Design review of a minibinder for a DUF6968 domain-containing protein

The binder covers a surface made of a strand edge, a helical face and a proline-bearing loop that runs into another helical stretch. This surface belongs to the target, a DUF6968 domain-containing protein from Alphaproteobacteria. All structures and binding effects described here are computed predictions, not measurements.

Target sequence: MIIAERILKLVSGEHAGATIPVRIHLPEKMADNWACSYEIGWPEGTRISSGFGVDSVQAMALALQKVGTELYMSQHHRDRSLAFEKPGQGYGFPVPKPLRDILIGDDATADGI

Starting binder, 84 residues: MIVRFANGEYEVRAYDRNGRPVRRLSPRLVNFLANLAPDPPIEPFRTDAPDDGSIREIFVDENGDTVFIFASGTVIVIRQIRRR

Predicted starting complex, target first:
Amino acid sequence: MIIAERILKLVSGEHAGATIPVRIHLPEKMADNWACSYEIGWPEGTRISSGFGVDSVQAMALALQKVGTELYMSQHHRDRSLAFEKPGQGYGFPVPKPLRDILIGDDATADGI
Amino acid sequence: MIVRFANGEYEVRAYDRNGRPVRRLSPRLVNFLANLAPDPPIEPFRTDAPDDGSIREIFVDENGDTVFIFASGTVIVIRQIRRR
Repeated sequence: MIIAERILKLVSGEHAGATIPVRIHLPEKMADNWACSYEIGWPEGTRISSGFGVDSVQAMALALQKVGTELYMSQHHRDRSLAFEKPGQGYGFPVPKPLRDILIGDDATADGI
Repeated sequence: MIVRFANGEYEVRAYDRNGRPVRRLSPRLVNFLANLAPDPPIEPFRTDAPDDGSIREIFVDENGDTVFIFASGTVIVIRQIRRR
């Protein structure tokens, strides 16, 4: 069950004009933990992974931080092709504190998130 | 050291800038790194990171272990032993 979605886009390169849906799924109780799955709809192939936690809050928080990390580590970000609205604005997903230096635009100024 | 998190068991090795073992690591930090490391392999990542507490590099080494290098020179190596 999708509980949140953000549509990013590629503005340059081989895949210019492509839309990149980022989808967060409802956290699910597993046998011994919680899993919050997410999708990143790259044109090269949809990335699916999860954040895992001791409860649904931790699972979701880790999933969001993994999404932020993956967006910023992507070649599309390094190529300055990836955008939410315009390149340079950031994407609206958090990263853990040791990765805050990579944030750009509004992501870099959104303290406390 | 061997740690257990929600997504499995991990061997965590950490070394300071002088190559000496680091005994204490933040459990929150290690939990995030363990959530990030195993699935699928992360493409190599490198950045300028002026804050000593910031991660400068992330890559998978020749043994398949995920390596995190901090601006301070601290290195954390994570191997998944068991998936949950």

At the start, the binder's helix sets Phe32 and Asn35 against the target's helical face, while binder Ala6 and Asn7 lie on target Phe52. Binder Phe45 and Ile58 share target Met73, and binder Ile55 rests on target Pro98 and Leu99. Each candidate is made from, and compared with, the best design so far, called the parent.

For the F32D and A49F variant, predicted affinity declines. In the parent, binder Phe32 lies against target Leu62, Gln65 and Pro96, while binder Ala49 only grazes target Asp101. The candidate cannot be placed reliably. Putting a carboxylate where a ring was packed is a plausible cost, but the two edits are not separated.

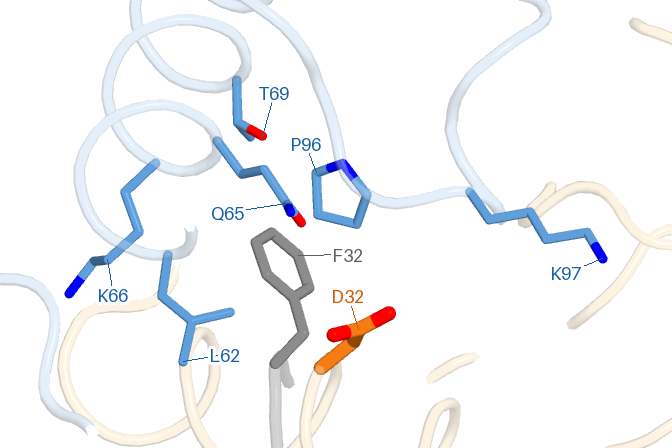
F32D near target Leu62, Gln65 and Pro96, with the old side chain gray, the new one orange and target residues blue. Here and below, any dashes link polar atoms that lie close in one sampled model; the text counts only contacts that most of the models share.

With A49V, D51E and R84E, affinity is expected to decrease. The binder adopts a different pose, with its Val49 against target Pro98. Its Glu51 and Glu84 find no lasting partner, whereas the old residues brushed target Asp101 and the Asp32–Asn33 loop, respectively. Repulsion between acidic groups may contribute.

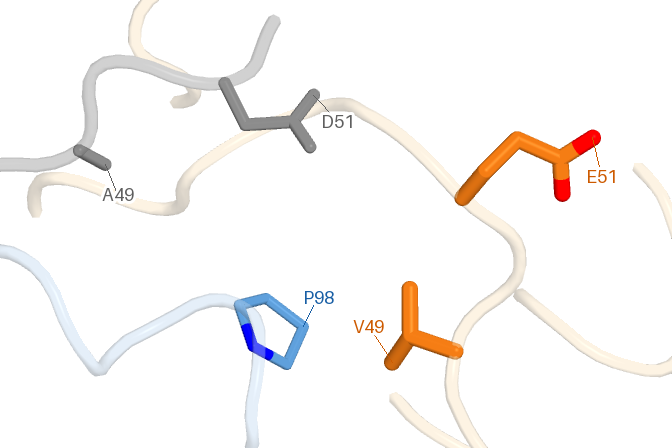
D51E and A49V with target Pro98, the old binder laid onto the new pose.

With D39L and P50Y applied, predicted binding is roughly maintained. Binder position 39 trades hydrogen bonds with target Arg47 and Ser49 for packing against target Met73, perhaps an even exchange. Binder Tyr50, like the proline, only skims target Asp101. The parent stays.

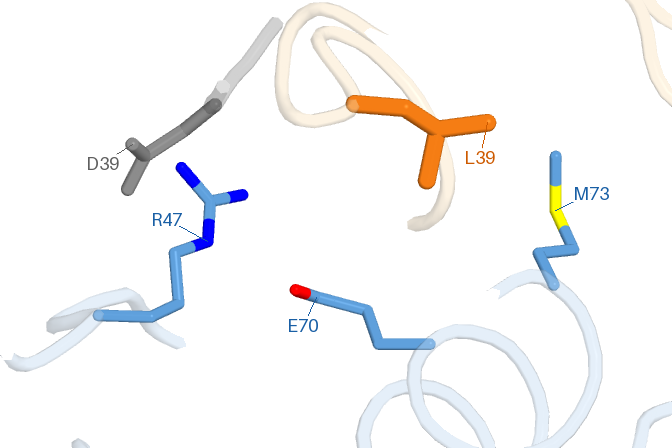
D39L with target Arg47, Glu70 and Met73, the old binder laid onto the new pose.

The pair F32I and I55Y seems to hurt modelled binding badly. It removes the ring that meets the target helix and enlarges the side chain fitted against target Pro98 and Leu99. No dependable pose emerges, so neither edit can be singled out.

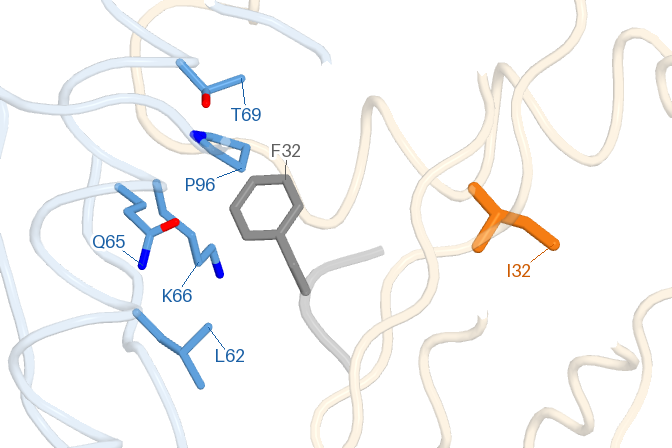
F32I near target Leu62, Gln65 and Pro96, the variant laid onto the earlier design's pose.

With I55V, the predicted association deteriorates. Binder Ile55 packs against target Pro98 and Leu99 and shares a backbone hydrogen bond with that proline. Valine keeps only the Leu99 contact, suggesting that isoleucine's extra carbon helps seat the loop where the backbones can pair.

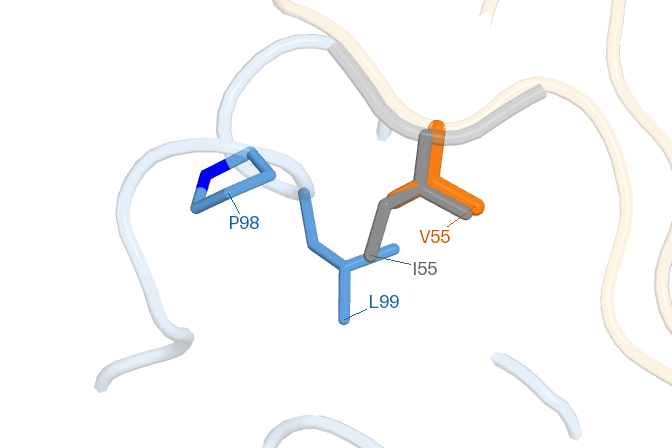
I55V beside target Pro98 and Leu99.

For the N35Q and P38Y variant, computed affinity improves. Binder Gln35 keeps the asparagine's hydrogen bonds to target Phe52 and Lys66 and its contact with Leu62, and now also packs against that lysine. Binder Tyr38 lies on target Phe52, where proline had no steady contact. Both larger side chains plausibly bury more surface, and both are carried forward.

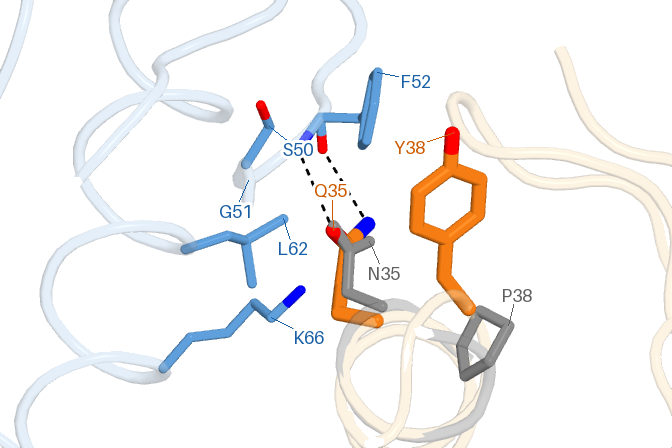
N35Q and P38Y with target Phe52, Leu62 and Lys66.

With T47F, affinity is expected to increase. Binder Thr47 touches target Ile102, while phenylalanine spans both Asp101 and Ile102. The broad ring probably covers this partly nonpolar patch better than a small polar side chain does. The edit joins the parent.

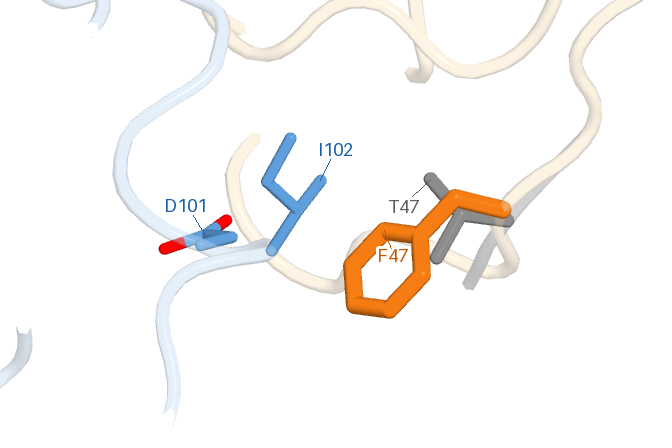
T47F against target Asp101 and Ile102.

With P40Q and I58Y applied, predicted binding is greatly reduced. In the parent, binder Pro40 grazes target Arg47 and binder Ile58 rests on target Met73. The candidate has no trustworthy pose. Tyrosine may crowd the methionine, or losing proline may loosen the binder's loop.

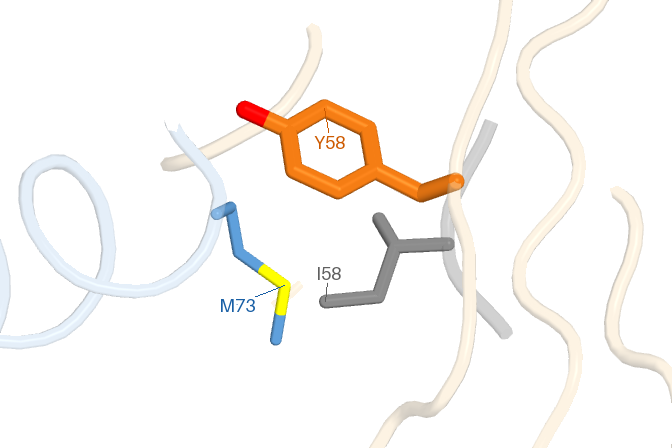
I58Y beside target Met73.

Together, V22I, D51S and G53D seem not to matter for computed binding. Binder Ser51 keeps a backbone hydrogen bond to target Asp101 and replaces a like-charge approach with another hydrogen bond. Binder Asp53 brushes target Lys97 and Pro98, and binder Ile22 has no steady partner. Despite the better-looking chemistry at position 51, the parent stays.

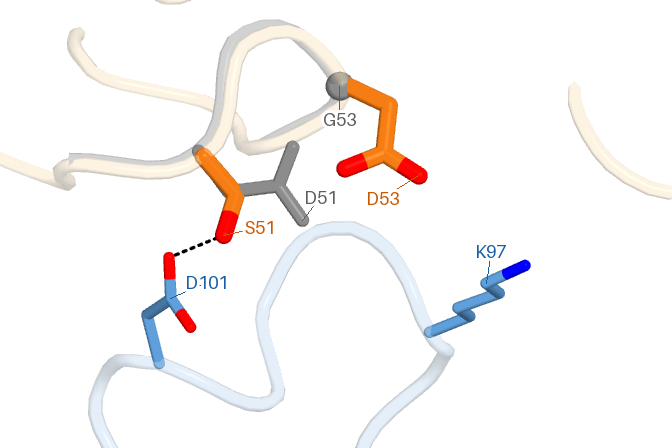
D51S and G53D near target Lys97 and Asp101.

With R4S, E43L and D51S, the modelled association improves, and all three edits are kept. Binder Ser51 again hydrogen-bonds to target Asp101. Binder Leu43 gives up the glutamate's hydrogen bond and packing with target Gln75 and only grazes Met73, while binder position 4 stays out of contact. Elsewhere, binder Leu29 and Phe70 settle onto target Pro98. Since D51S brings no net gain in the previous candidate, the other edits may contribute, though none is isolated.

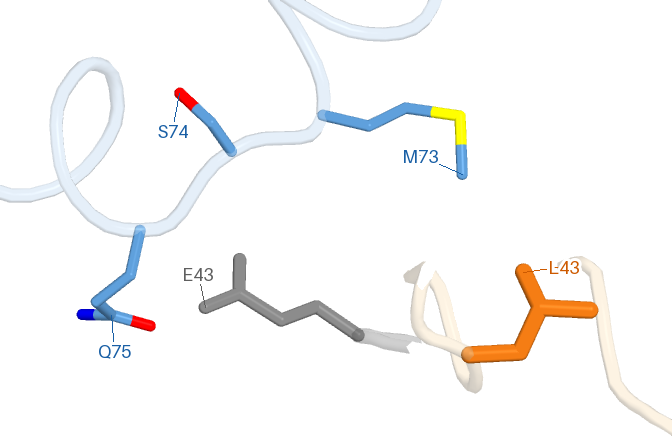
E43L near target Met73, Ser74 and Gln75.

For V22I alone, predicted affinity holds steady. Neither side chain makes lasting contact with the target, so the added carbon presumably has nothing to cover. The parent keeps valine.

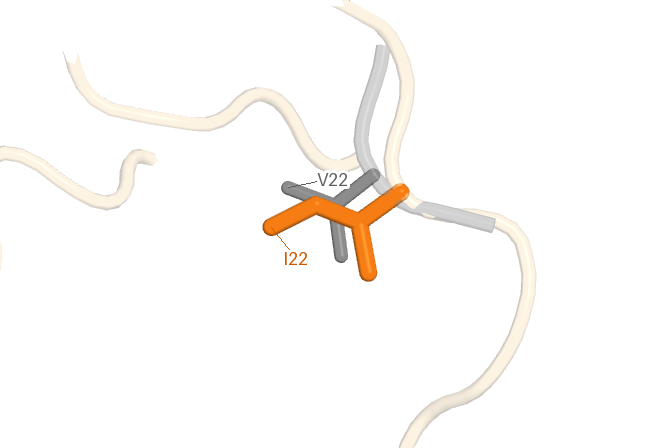
V22I, with no target residue close enough to be drawn.

With Q35S, affinity is expected to fall sharply. Binder Ser35 retains the hydrogen bonds to target Phe52 and Lys66, but loses glutamine's packing against target Phe52 and Leu62. Hydrogen bonding alone therefore appears insufficient here, and the length of the side chain probably helps fill the space between the target's strand and helix.

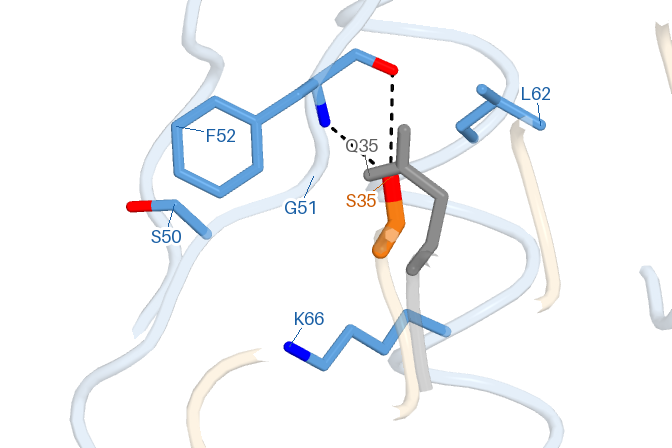
Q35S with target Phe52, Leu62 and Lys66.

With Y38M and L43V applied, computed binding is reduced. Binder Met38 still lies on target Phe52, and binder Val43 remains marginal, but binder Ala6 and Asn7 lose contacts with target Asn33, Gly53 and Phe52. A flat ring at position 38 may organize this corner better than a flexible chain, although the valine could share the blame.

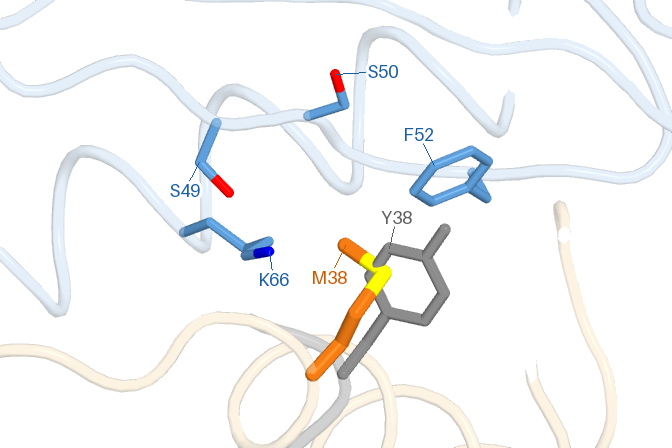
Y38M near target Ser49, Ser50, Phe52 and Lys66.

The combination of F45L, F47V and A49S seems to hurt predicted binding. Binder Leu45 keeps target Met73 and adds Glu70, but binder Val47 meets Met73 in place of target Asp101 and Ile102. Binder Ser49 has no steady contact, and binder Leu29 and Phe70 leave target Pro98. The result fits the earlier benefit of a ring at position 47 without isolating it.

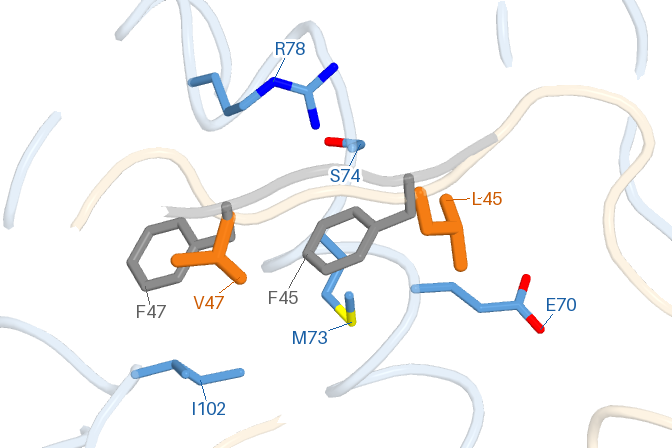
F45L and F47V with target Glu70, Met73 and Ile102, the old binder laid onto the new pose.

With P40W, the modelled association deteriorates severely. Where proline only skims target Arg47, tryptophan packs against target Thr69 and Met73, and binder Asp39 gains a salt bridge to target Lys66. However, binder Ala6 and Asn7 lose contacts with target Asn33, Gly53 and Phe52. The bulky ring, or the loss of proline's backbone restraint, may disturb the fit by more than the new contacts repay.

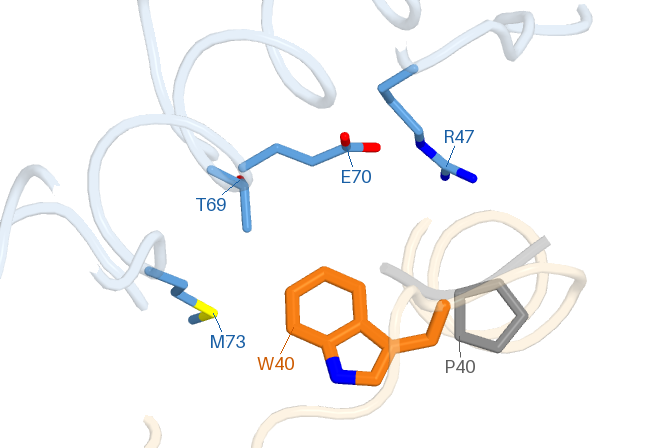
P40W with target Arg47, Thr69, Glu70 and Met73.

For the Q35I and F47M variant, predicted affinity declines. Binder Ile35 packs against target Phe52, Leu62 and Lys66, but its side chain cannot make glutamine's hydrogen bond to the Phe52 backbone. Binder Met47 keeps the ring's partners and adds target Leu99. The lost bond is a plausible cause, as is the loss of the rigid ring.

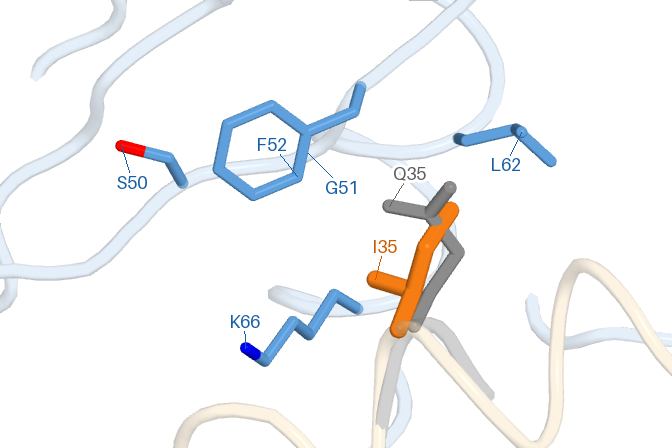
Q35I with target Phe52, Leu62 and Lys66.

With S51D and G53D, affinity is expected to stay about the same. Binder Asp51 keeps the backbone hydrogen bond to target Asp101 but exchanges serine's additional bond for a like-charge approach. Binder position 53 still only brushes target Pro98. This loop appears tolerant, perhaps because water screens the charges, and the parent is retained.

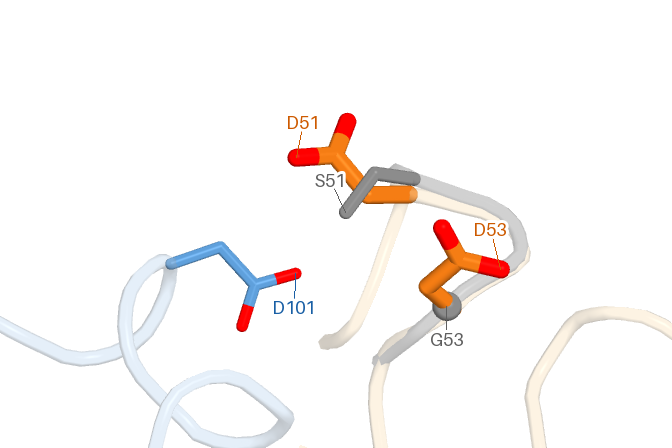
S51D and G53D near target Asp101.

The best design overall carries R4S, N35Q, P38Y, E43L, T47F and D51S. It is predicted to bind far better than the start, with a confidently modelled interface.

Final binder: MIVSFANGEYEVRAYDRNGRPVRRLSPRLVNFLAQLAYDPPILPFRFDAPSDGSIREIFVDENGDTVFIFASGTVIVIRQIRRR

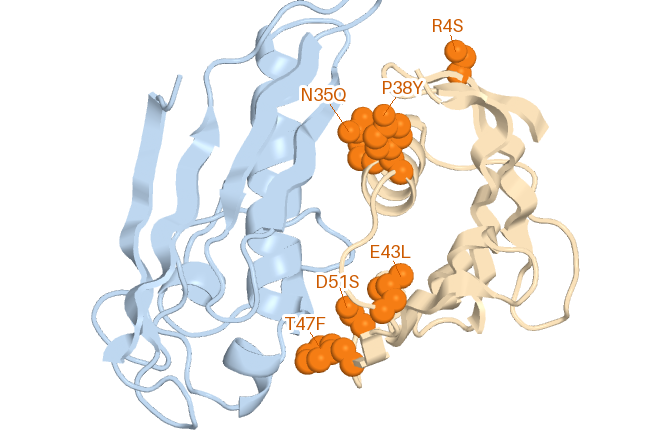
The whole final complex, with the target pale blue, the binder pale orange and side chains that differ from the start as orange spheres.

The predictions favor a binder that holds the target's strand edge at Phe52, its helix around Met73 and its Pro98–Ile102 stretch at once. At binder position 35 they favor glutamine, which both packs and hydrogen-bonds to the target backbone. They also favor phenylalanine at 47, over target Asp101 and Ile102, and isoleucine at 55, against target Pro98 and Leu99. Single edits support each of these choices. Combined edits suggest, less firmly, keeping aromatic rings at binder positions 32, 38 and 45 and isoleucine at 58. Binder Ser51 suits target Asp101 chemically, though its own benefit is unproven, and the edits tried at binder positions 22 and 53 appear neutral.

The predictions argue against shortening binder Gln35 or Ile55 and, more tentatively, against putting an acid or a smaller branched side chain in place of binder Phe32. They also favor leaving binder Pro40 alone: it scarcely touches the target, yet both candidates that replace it are predicted to bind far worse.